Designing a minibinder against the A/G-specific DNA-adenine glycosylase of Marinobacter

This site mixes charged side chains, prolines and aromatic rings across helices and loops. A binder must cover the greasy parts without leaving charges or backbone polar groups buried and unpaired.

Target glycosylase, possibly one domain: MAILGKPEKERLLAWYQDNGRHELPWRKLQTPWAIFVAESLLRRTKASTVAGIYPSLIDEFRCPEDVLGKKNLWQQKTNALGIASRANQFFSACEQLIQQHQGEVPGNYNDLITLPGVGHYIANAVISFGYHRPAYIIDTNTIRVASRVTGEQITQAEHRSKKAKRLLEHCFGDQDGLSPHLNFALLDLAFSICKPSKPDCNACPLSNCCQYSAAPGS

Starting binder, 92 residues: MRRRRRSSDDLELSALFSSMAISALQGLLYELNERSGGSPRRFYKSLSRYGIRELFELSLEAMRAEDAGDYEREREIYREILRVIAEIRREL

This is the structural model for those sequences.
């Protein structure tokens, strides 16, 4: 039985409505292409830095063909991110989208994971935020929240294993994953409340069902 | 020295309209995905069929207005997004 039922998920969503990072520009446009671009840039770059260029970038580059037709402009606009070496990988992904997917970002995990530079996180982010289907976003942050709520620990090496998915399933109960709103809520909870050190459990919407917040702070 | 009037009120009102429009757009995208039977190809075609590009253009324009501090323009754009969504829903 999942730790979070419907009331707990509703409480998390209510918290998200009031406290979420709604200002991030990729949250205002959730098409497969827009999300793919955003997540590709966010891979090793701070959200605030990406946010500064993303609206201009997505306006200029609306499809993979735009990117490949204007590579120099892409590099100029992304120069502030300091990731020139990643530009070639992204161009290769755009080539594959055109050659194998009719210029469309695919919506299934197996096709997404074949794209250059796309791992588990980007694949599930596209499925969740671009295609609006259930998915688990599995990273150090979501694992931290789920571990604290359930009281279960997994090792760093296990973060990419089936144990991480089972941990999230134990916490949330959905076999196929969370809705996009719940995924954003979980990411933002991990960002601002359930932090790696000194989590703000007094402000946490999940404190009533969380083993970490119920335990004496020792 | 120029005093700013109602700057925080304008920002709060823009955040309200932004939240309403984004929630409505997400609801529309969810419904289009359901109608596609979970097929990525059919979902992508429905985005084109229902003119989601217009909503994309309006969203970018709203982002530009927010970046410029033109919160009245930003709110006007989010109201237009809501109107377009209503038109699309009448066609569904």
């Amino acid at each position: 039985m999942a730790i979070l039922g419907k009331p707990e998920k509703e409480r998390l969503l209510a918290w998200y409505q009031d406290n979420g990072r709604h200002e991030l520009p990729w949250r205002k446009l959730q098409t497969p292409w827009a999300i793919f671009v955003a997540e590709s840039l966010l891979r090793r770059t701070k959200a605030s830095t990406v946010a500064g260029i993303y609206p201009s970038l997505i306006d200029e580059f609306r499809c993979p063909e735009d990117v490949l037709g204007k590579k120099n402009l892409w590099q100029q606009k992304t120069n502030a991110l300091g990731i020139a070496s990643r530009a070639n990988q992204f161009f290769s992904a755009c080539e594959q989208l055109i050659q194998q997917h009719q210029g469309e970002v695919p919506g299934n995990y197996n096709d997404l994971i074949t794209l250059p530079g796309v791992g588990h996180y980007i694949a599930n982010a596209v499925i969740s935020f671009g295609y609006h289907r259930p998915a688990y976003i599995i990273d150090t942050n979501t694992i931290r929240v789920a571990s604290r709520v359930t009281g279960e620990q997994i090792t760093q090496a296990e973060h990419r294993s089936k144990k991480a998915k089972r941990l999230l399933e134990h916490c949330f109960g959905d076999q196929d994953g969370l809705s996009p709103h719940l995924n954003f809520a979980l990411l933002d909870l991990a960002f601002s409340i359930c932090k790696p050190s000194k989590p703000d459990c007094n402000a946490c919407p999940l404190s009533n069902c969380c083993q970490y917040s119920a335990a004496p702070g020792s | 020295m120029r005093r700013r009037r109602r700057s925080s009120d304008d920002l709060e009102l823009s955040a309200l309209f932004s939240s309403m429009a984004i929630s409505a757009l997400q609801g529309l995208l969810y419904e289009l995905n359901e109608r596609s039977g979970g097929s990525p190809r059919r979902f992508y075609k429905s985005l084109s069929r229902y003119g989601i590009r217009e909503l994309f253009e309006l969203s970018l324009e709203a982002m530009r207005a927010e970046d410029a501090g033109d919160y009245e323009r930003e709110r006007e754009i989010y109201r237009e997004i809501l109107r377009v969504i209503a038109e699309i829903r009448r066609e569904l």

Every structure and binding verdict here comes from computation, not measurement. Each mutant is built on and compared with the parent, the best design so far. Mutations are always in the binder.

1. Problem: Ile22, in helix 1, rests against the target's Lys28. What does Ile22→Val do to predicted affinity?

Solution: It raises it, and this mutant becomes the parent. Valine keeps the same contact with one carbon fewer, so the contacts leave the gain unexplained.

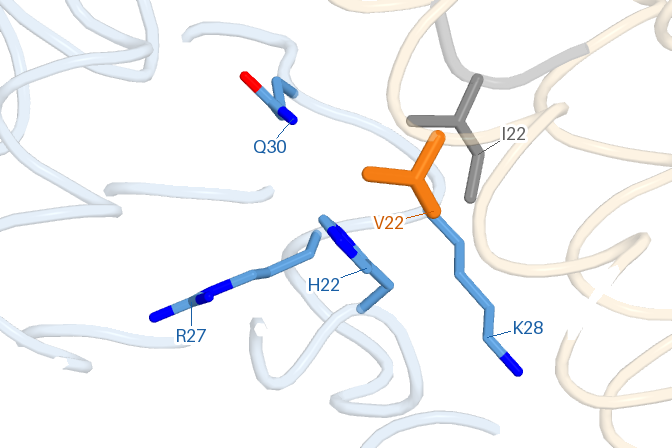
Ile22→Val near the target's Lys28, with the old side chain gray, the new one orange and target residues blue. Throughout, dashed lines are the polar contacts of just the one model drawn; a bond that most other predictions lack is treated as absent in the text.

2. Problem: In helix 1, Gln26 hydrogen-bonds to the target's Tyr16 and His181, while Asn33 bonds to its His132 backbone and touches Arg133. Does Gln26→Asn/Asn33→Ser compromise modelled binding?

Solution: No, it strengthens it, and both are kept. Asn26 bonds to the target's Gln30 instead, and Ser33 to the backbone of its Tyr131 and His132. Shorter polar groups may fit these loops better, though neither is tested alone.

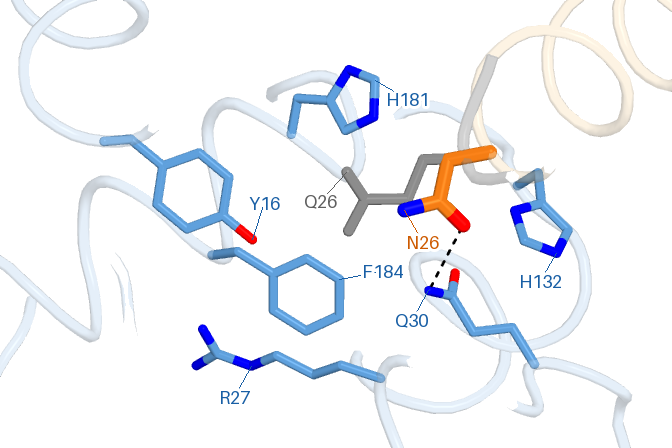
Gln26→Asn with the target's Tyr16, Gln30 and His181.

3. Problem: Ser33 holds that backbone, and Met63, in helix 3, lies against the target's Pro25, Lys28 and Pro55. Is Ser33→Glu/Met63→Tyr predicted to bind more tightly than the parent?

Solution: No, far less tightly, so the parent stays. No reliable complex emerges. Either larger side chain could crowd its site.

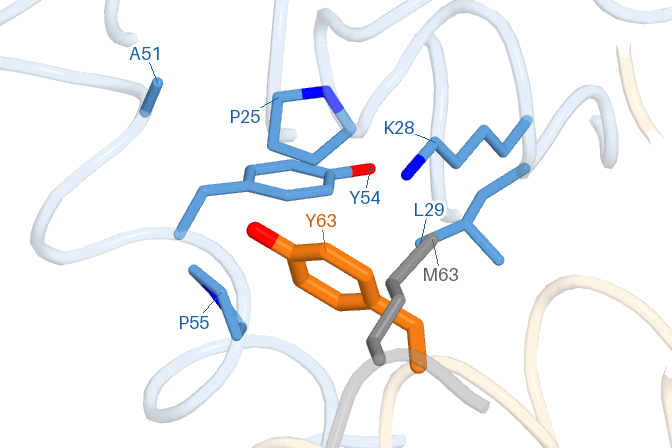
Met63→Tyr among the target's Pro25, Lys28 and Pro55.

4. Problem: Phe56, in helix 3, covers the target's Leu29 and Thr31. Would you expect Phe56→Ala to help the binder engage?

Solution: No, it should greatly hinder engagement, and is dropped. The model cannot place the binder confidently, probably because a methyl group cannot replace the ring's hydrophobic surface.

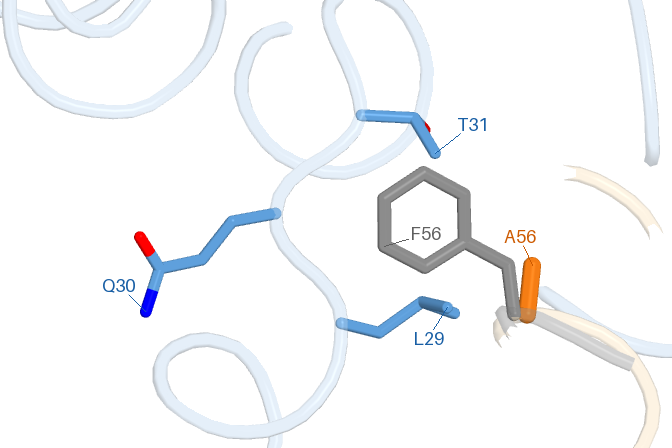
Phe56→Ala, laid onto the parent's pose, near the target's Leu29 and Thr31.

5. Problem: Phe43, in helix 2, meets the target's Tyr131 and His132. What does Phe43→Leu do to predicted affinity?

Solution: It lowers it sharply, and Phe43 stays. The binding arrangement becomes uncertain. Leucine is also hydrophobic, so the target's rings seem to need a flat aromatic partner.

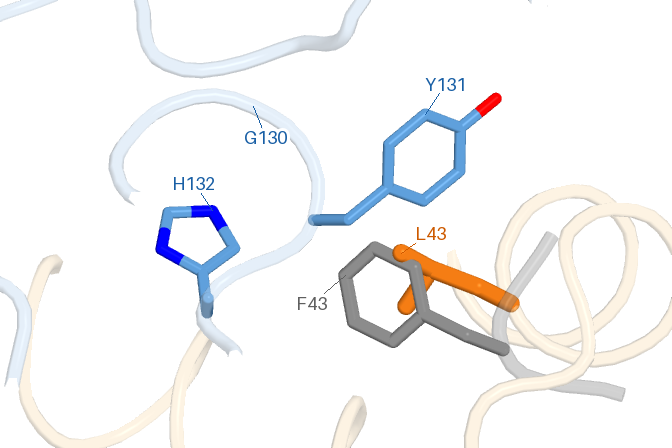
Phe43→Leu beside the target's Tyr131 and His132.

6. Problem: Tyr44, in helix 2, leans on the target's Glu104, and Glu57, in helix 3, forms a salt bridge with its Arg62. Does Tyr44→Phe/Glu57→Tyr compromise modelled binding?

Solution: Yes, severely, and both are discarded. No trustworthy docking remains. Losing the hydroxyl, the charge pair or both could be responsible.

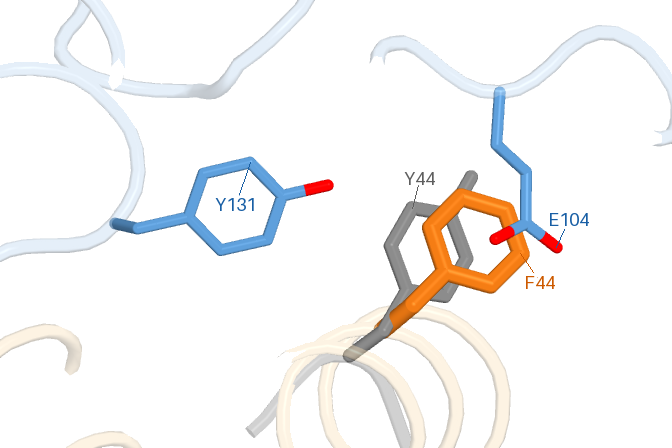
Tyr44→Phe with the target's Glu104 and Tyr131.

7. Problem: The binder's Leu29, in helix 1, touches the target's His132, while Tyr78, in helix 4, grazes its Lys28. Is Leu29→Ile/Tyr78→Leu predicted to bind more tightly than the parent?

Solution: No, less tightly, so the parent stands. Ile29 still reaches the target's His132, but the binder's Ser33 and Phe43 lose it, and Leu78 makes no lasting contact. Despite added packing elsewhere, a loosened grip on this loop may explain the decline.

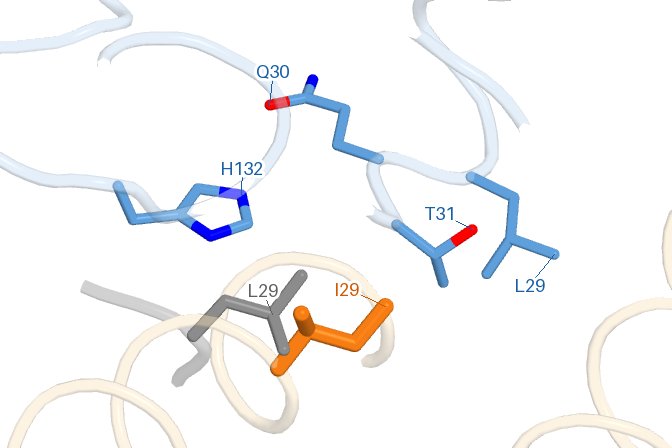
Leu29→Ile near the target's Gln30 and His132.

8. Problem: In helix 3, Leu60 contacts the target's Leu29 and Arg62, while Arg64 pairs with its Asp59 but lies near Arg62. Would you expect Leu60→Arg/Arg64→Glu to help engagement?

Solution: No, it should hinder it badly, and neither is kept. Arg60 puts positive charge beside the target's Arg62, and Glu64 gives up the salt bridge. Both changes look electrostatically costly.

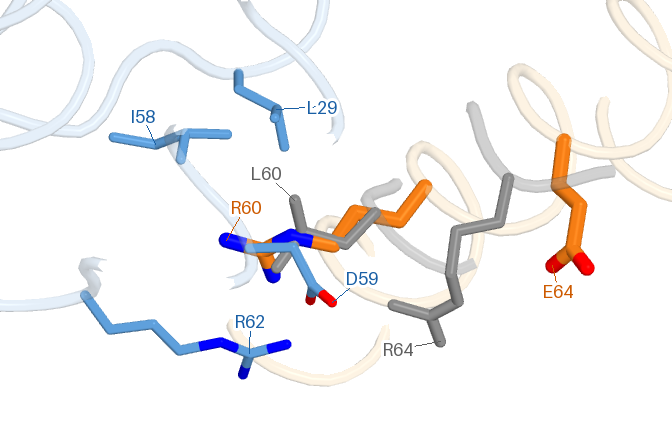
Leu60→Arg/Arg64→Glu facing the target's Asp59 and Arg62.

9. Problem: Tyr30, in helix 1, sits on the target's Pro180, and Arg64 still pairs with its Asp59. What does Tyr30→Ala/Arg64→Lys do to predicted affinity?

Solution: It raises it, giving a new parent. Ala30 just brushes the target's His132. Lys64 keeps the salt bridge without close approach to the target's Arg62. Reduced repulsion may help, as may shedding the ring.

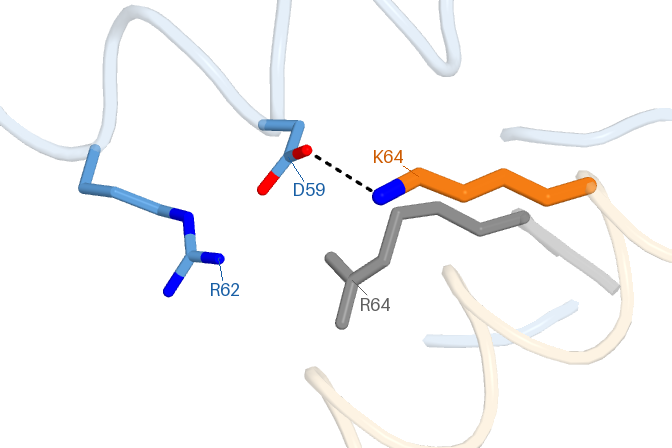
Arg64→Lys with the target's Asp59 and Arg62.

10. Problem: Ser33 bonds to the target's Tyr131 and His132 backbone, and Leu60 now rests on its Pro55 and Asp59. Does Ser33→Thr/Leu60→Asn compromise modelled binding?

Solution: Yes, heavily, and the parent is retained. The model finds no convincing complex. Threonine's extra methyl may crowd the loop, or asparagine may be too polar for the packing site.

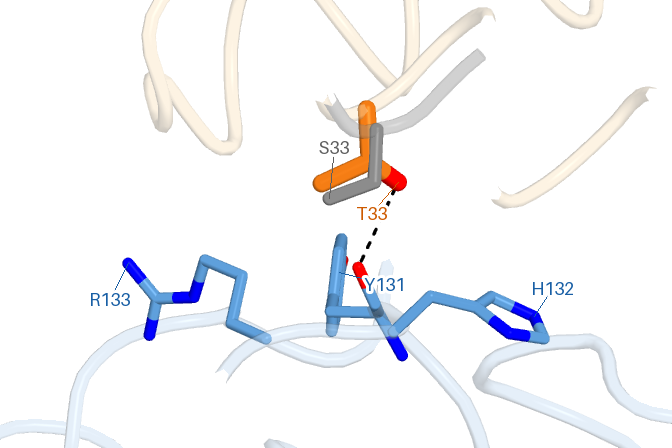
Ser33→Thr beside the target's Tyr131, His132 and Arg133.

11. Problem: Pro40, in helix 2, contacts the target's Gly107 and Tyr131, and Leu60 its Pro55 and Asp59. Is Pro40→Thr/Leu60→Ile predicted to bind more tightly than the parent?

Solution: Yes, more tightly, and both carry forward. Thr40 hydrogen-bonds to the target's Gly107 backbone, and Ile60 packs against its Ile58 and Asp59. The binder's Asn26 shifts to the backbone of the target's Arg27 and Gln30, while Ser33 releases the target's His132. New backbone bonds and nonpolar packing may both contribute.

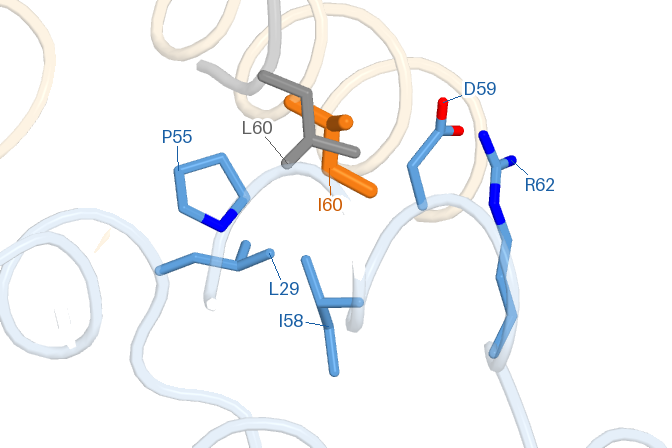
Leu60→Ile near the target's Pro55, Ile58 and Asp59.

12. Problem: Ala30 now touches the target's His132, and Phe43 its Pro32 and Tyr131. Would you expect Ala30→Val/Phe43→Asp to help engagement?

Solution: No, it should hinder it greatly, and both are dropped. No dependable placement is found. Trading the ring for a charge is the likelier cause, given mutant 5, though valine may also crowd.

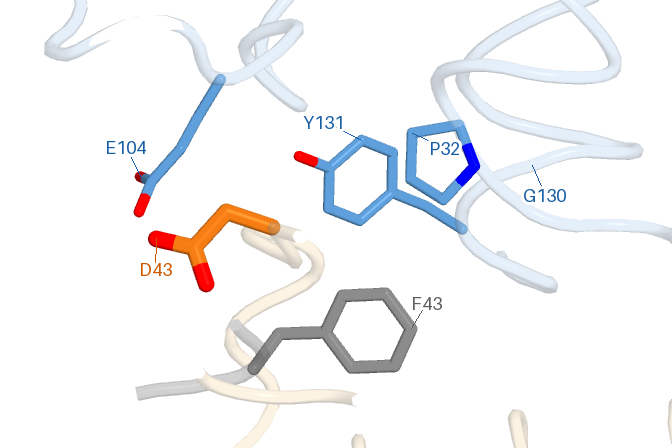
Phe43→Asp, laid onto the parent's pose, near the target's Pro32 and Tyr131.

13. Problem: Ala15, in helix 1, has no stable target contact, and Asp67, in helix 3, skims the target's Pro55. What does Ala15→Lys/Asp67→Met do to predicted affinity?

Solution: It raises it, and this mutant becomes the parent. Lys15 finds no steady partner, while Met67 covers the target's Gly52 and Pro55. A nonpolar chain plausibly suits that patch better than a carboxylate, though it is not tested alone.

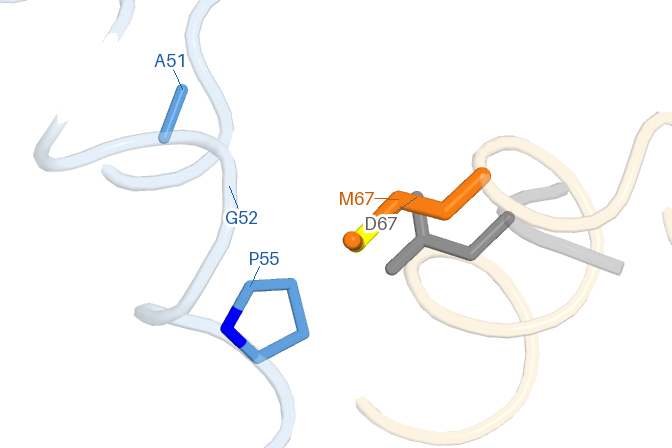
Asp67→Met over the target's Gly52 and Pro55.

14. Problem: Ser18, in helix 1, lightly touches the target's Lys28, and Glu57 pairs with its Arg62. Does Ser18→Met/Glu57→Asp compromise modelled binding?

Solution: No, it is about the same, so the parent stays. Met18 reaches the target's His22 and Lys28 without evident net benefit. Asp57 keeps the salt bridge, suggesting that charge matters more than length there.

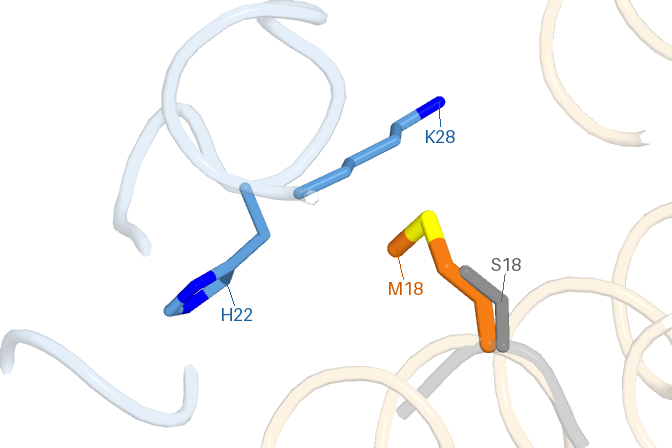
Ser18→Met beside the target's His22 and Lys28.

15. Problem: Asp9, in helix 1, makes no consistent target contact, while Phe43 lies against the target's Pro32 and Tyr131. Is Asp9→Arg/Phe43→Tyr predicted to bind more tightly than the parent?

Solution: No, about as tightly, and the parent remains. Arg9 also lacks a steady partner. Tyr43 preserves both contacts, consistent with a need for an aromatic ring.

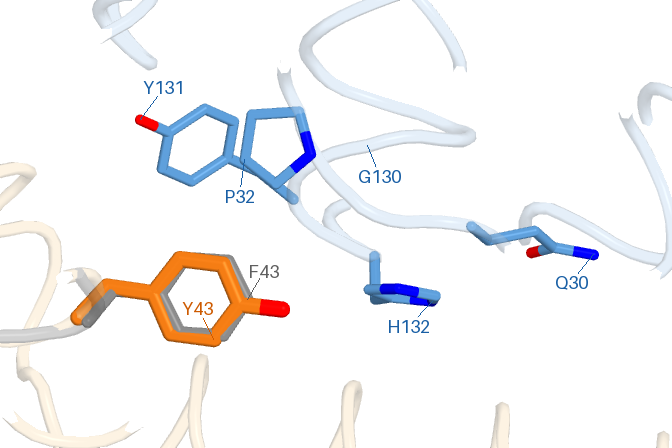
Phe43→Tyr with the target's Pro32 and Tyr131.

The best design is mutant 13, with a confidently modelled interface and far better predicted binding than the start: MRRRRRSSDDLELSKLFSSMAVSALNGLLAELSERSGGSTRRFYKSLSRYGIRELFELSIEAMKAEMAGDYEREREIYREILRVIAEIRREL

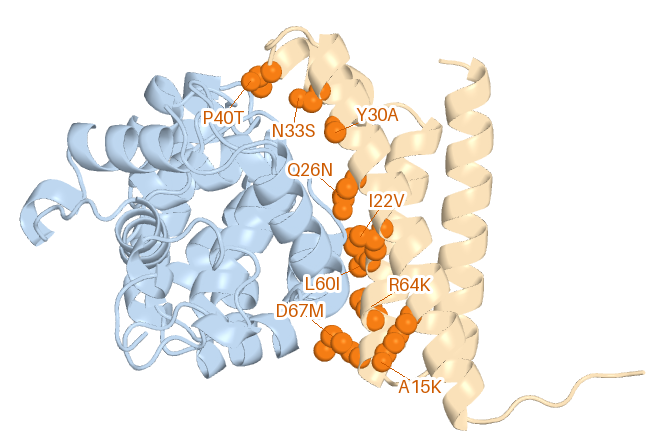
The final complex, with the target pale blue, the binder pale orange and side chains that differ from the start as orange spheres.

The predictions favor an aromatic ring at binder position 43, against the target's Pro32 and Tyr131, and phenylalanine at 56, over its Leu29. Shrinking these to leucine and alanine, respectively, is costly even alone.

Other preferences rest mostly on paired mutations. Along helix 3, the models favor nonpolar Ile60, Met63 and Met67, an acid at 57 for the target's Arg62, and lysine at 64 for its Asp59. Against the target's loops and their backbone, they favor compact polar Asn26, Ser33 and Thr40, together with Tyr44. Helix 1 does best with Val22, Leu29 and Ala30. The predictions argue against enlarging Ser33, putting a charged or polar group at 60, and giving up either of those salt bridges.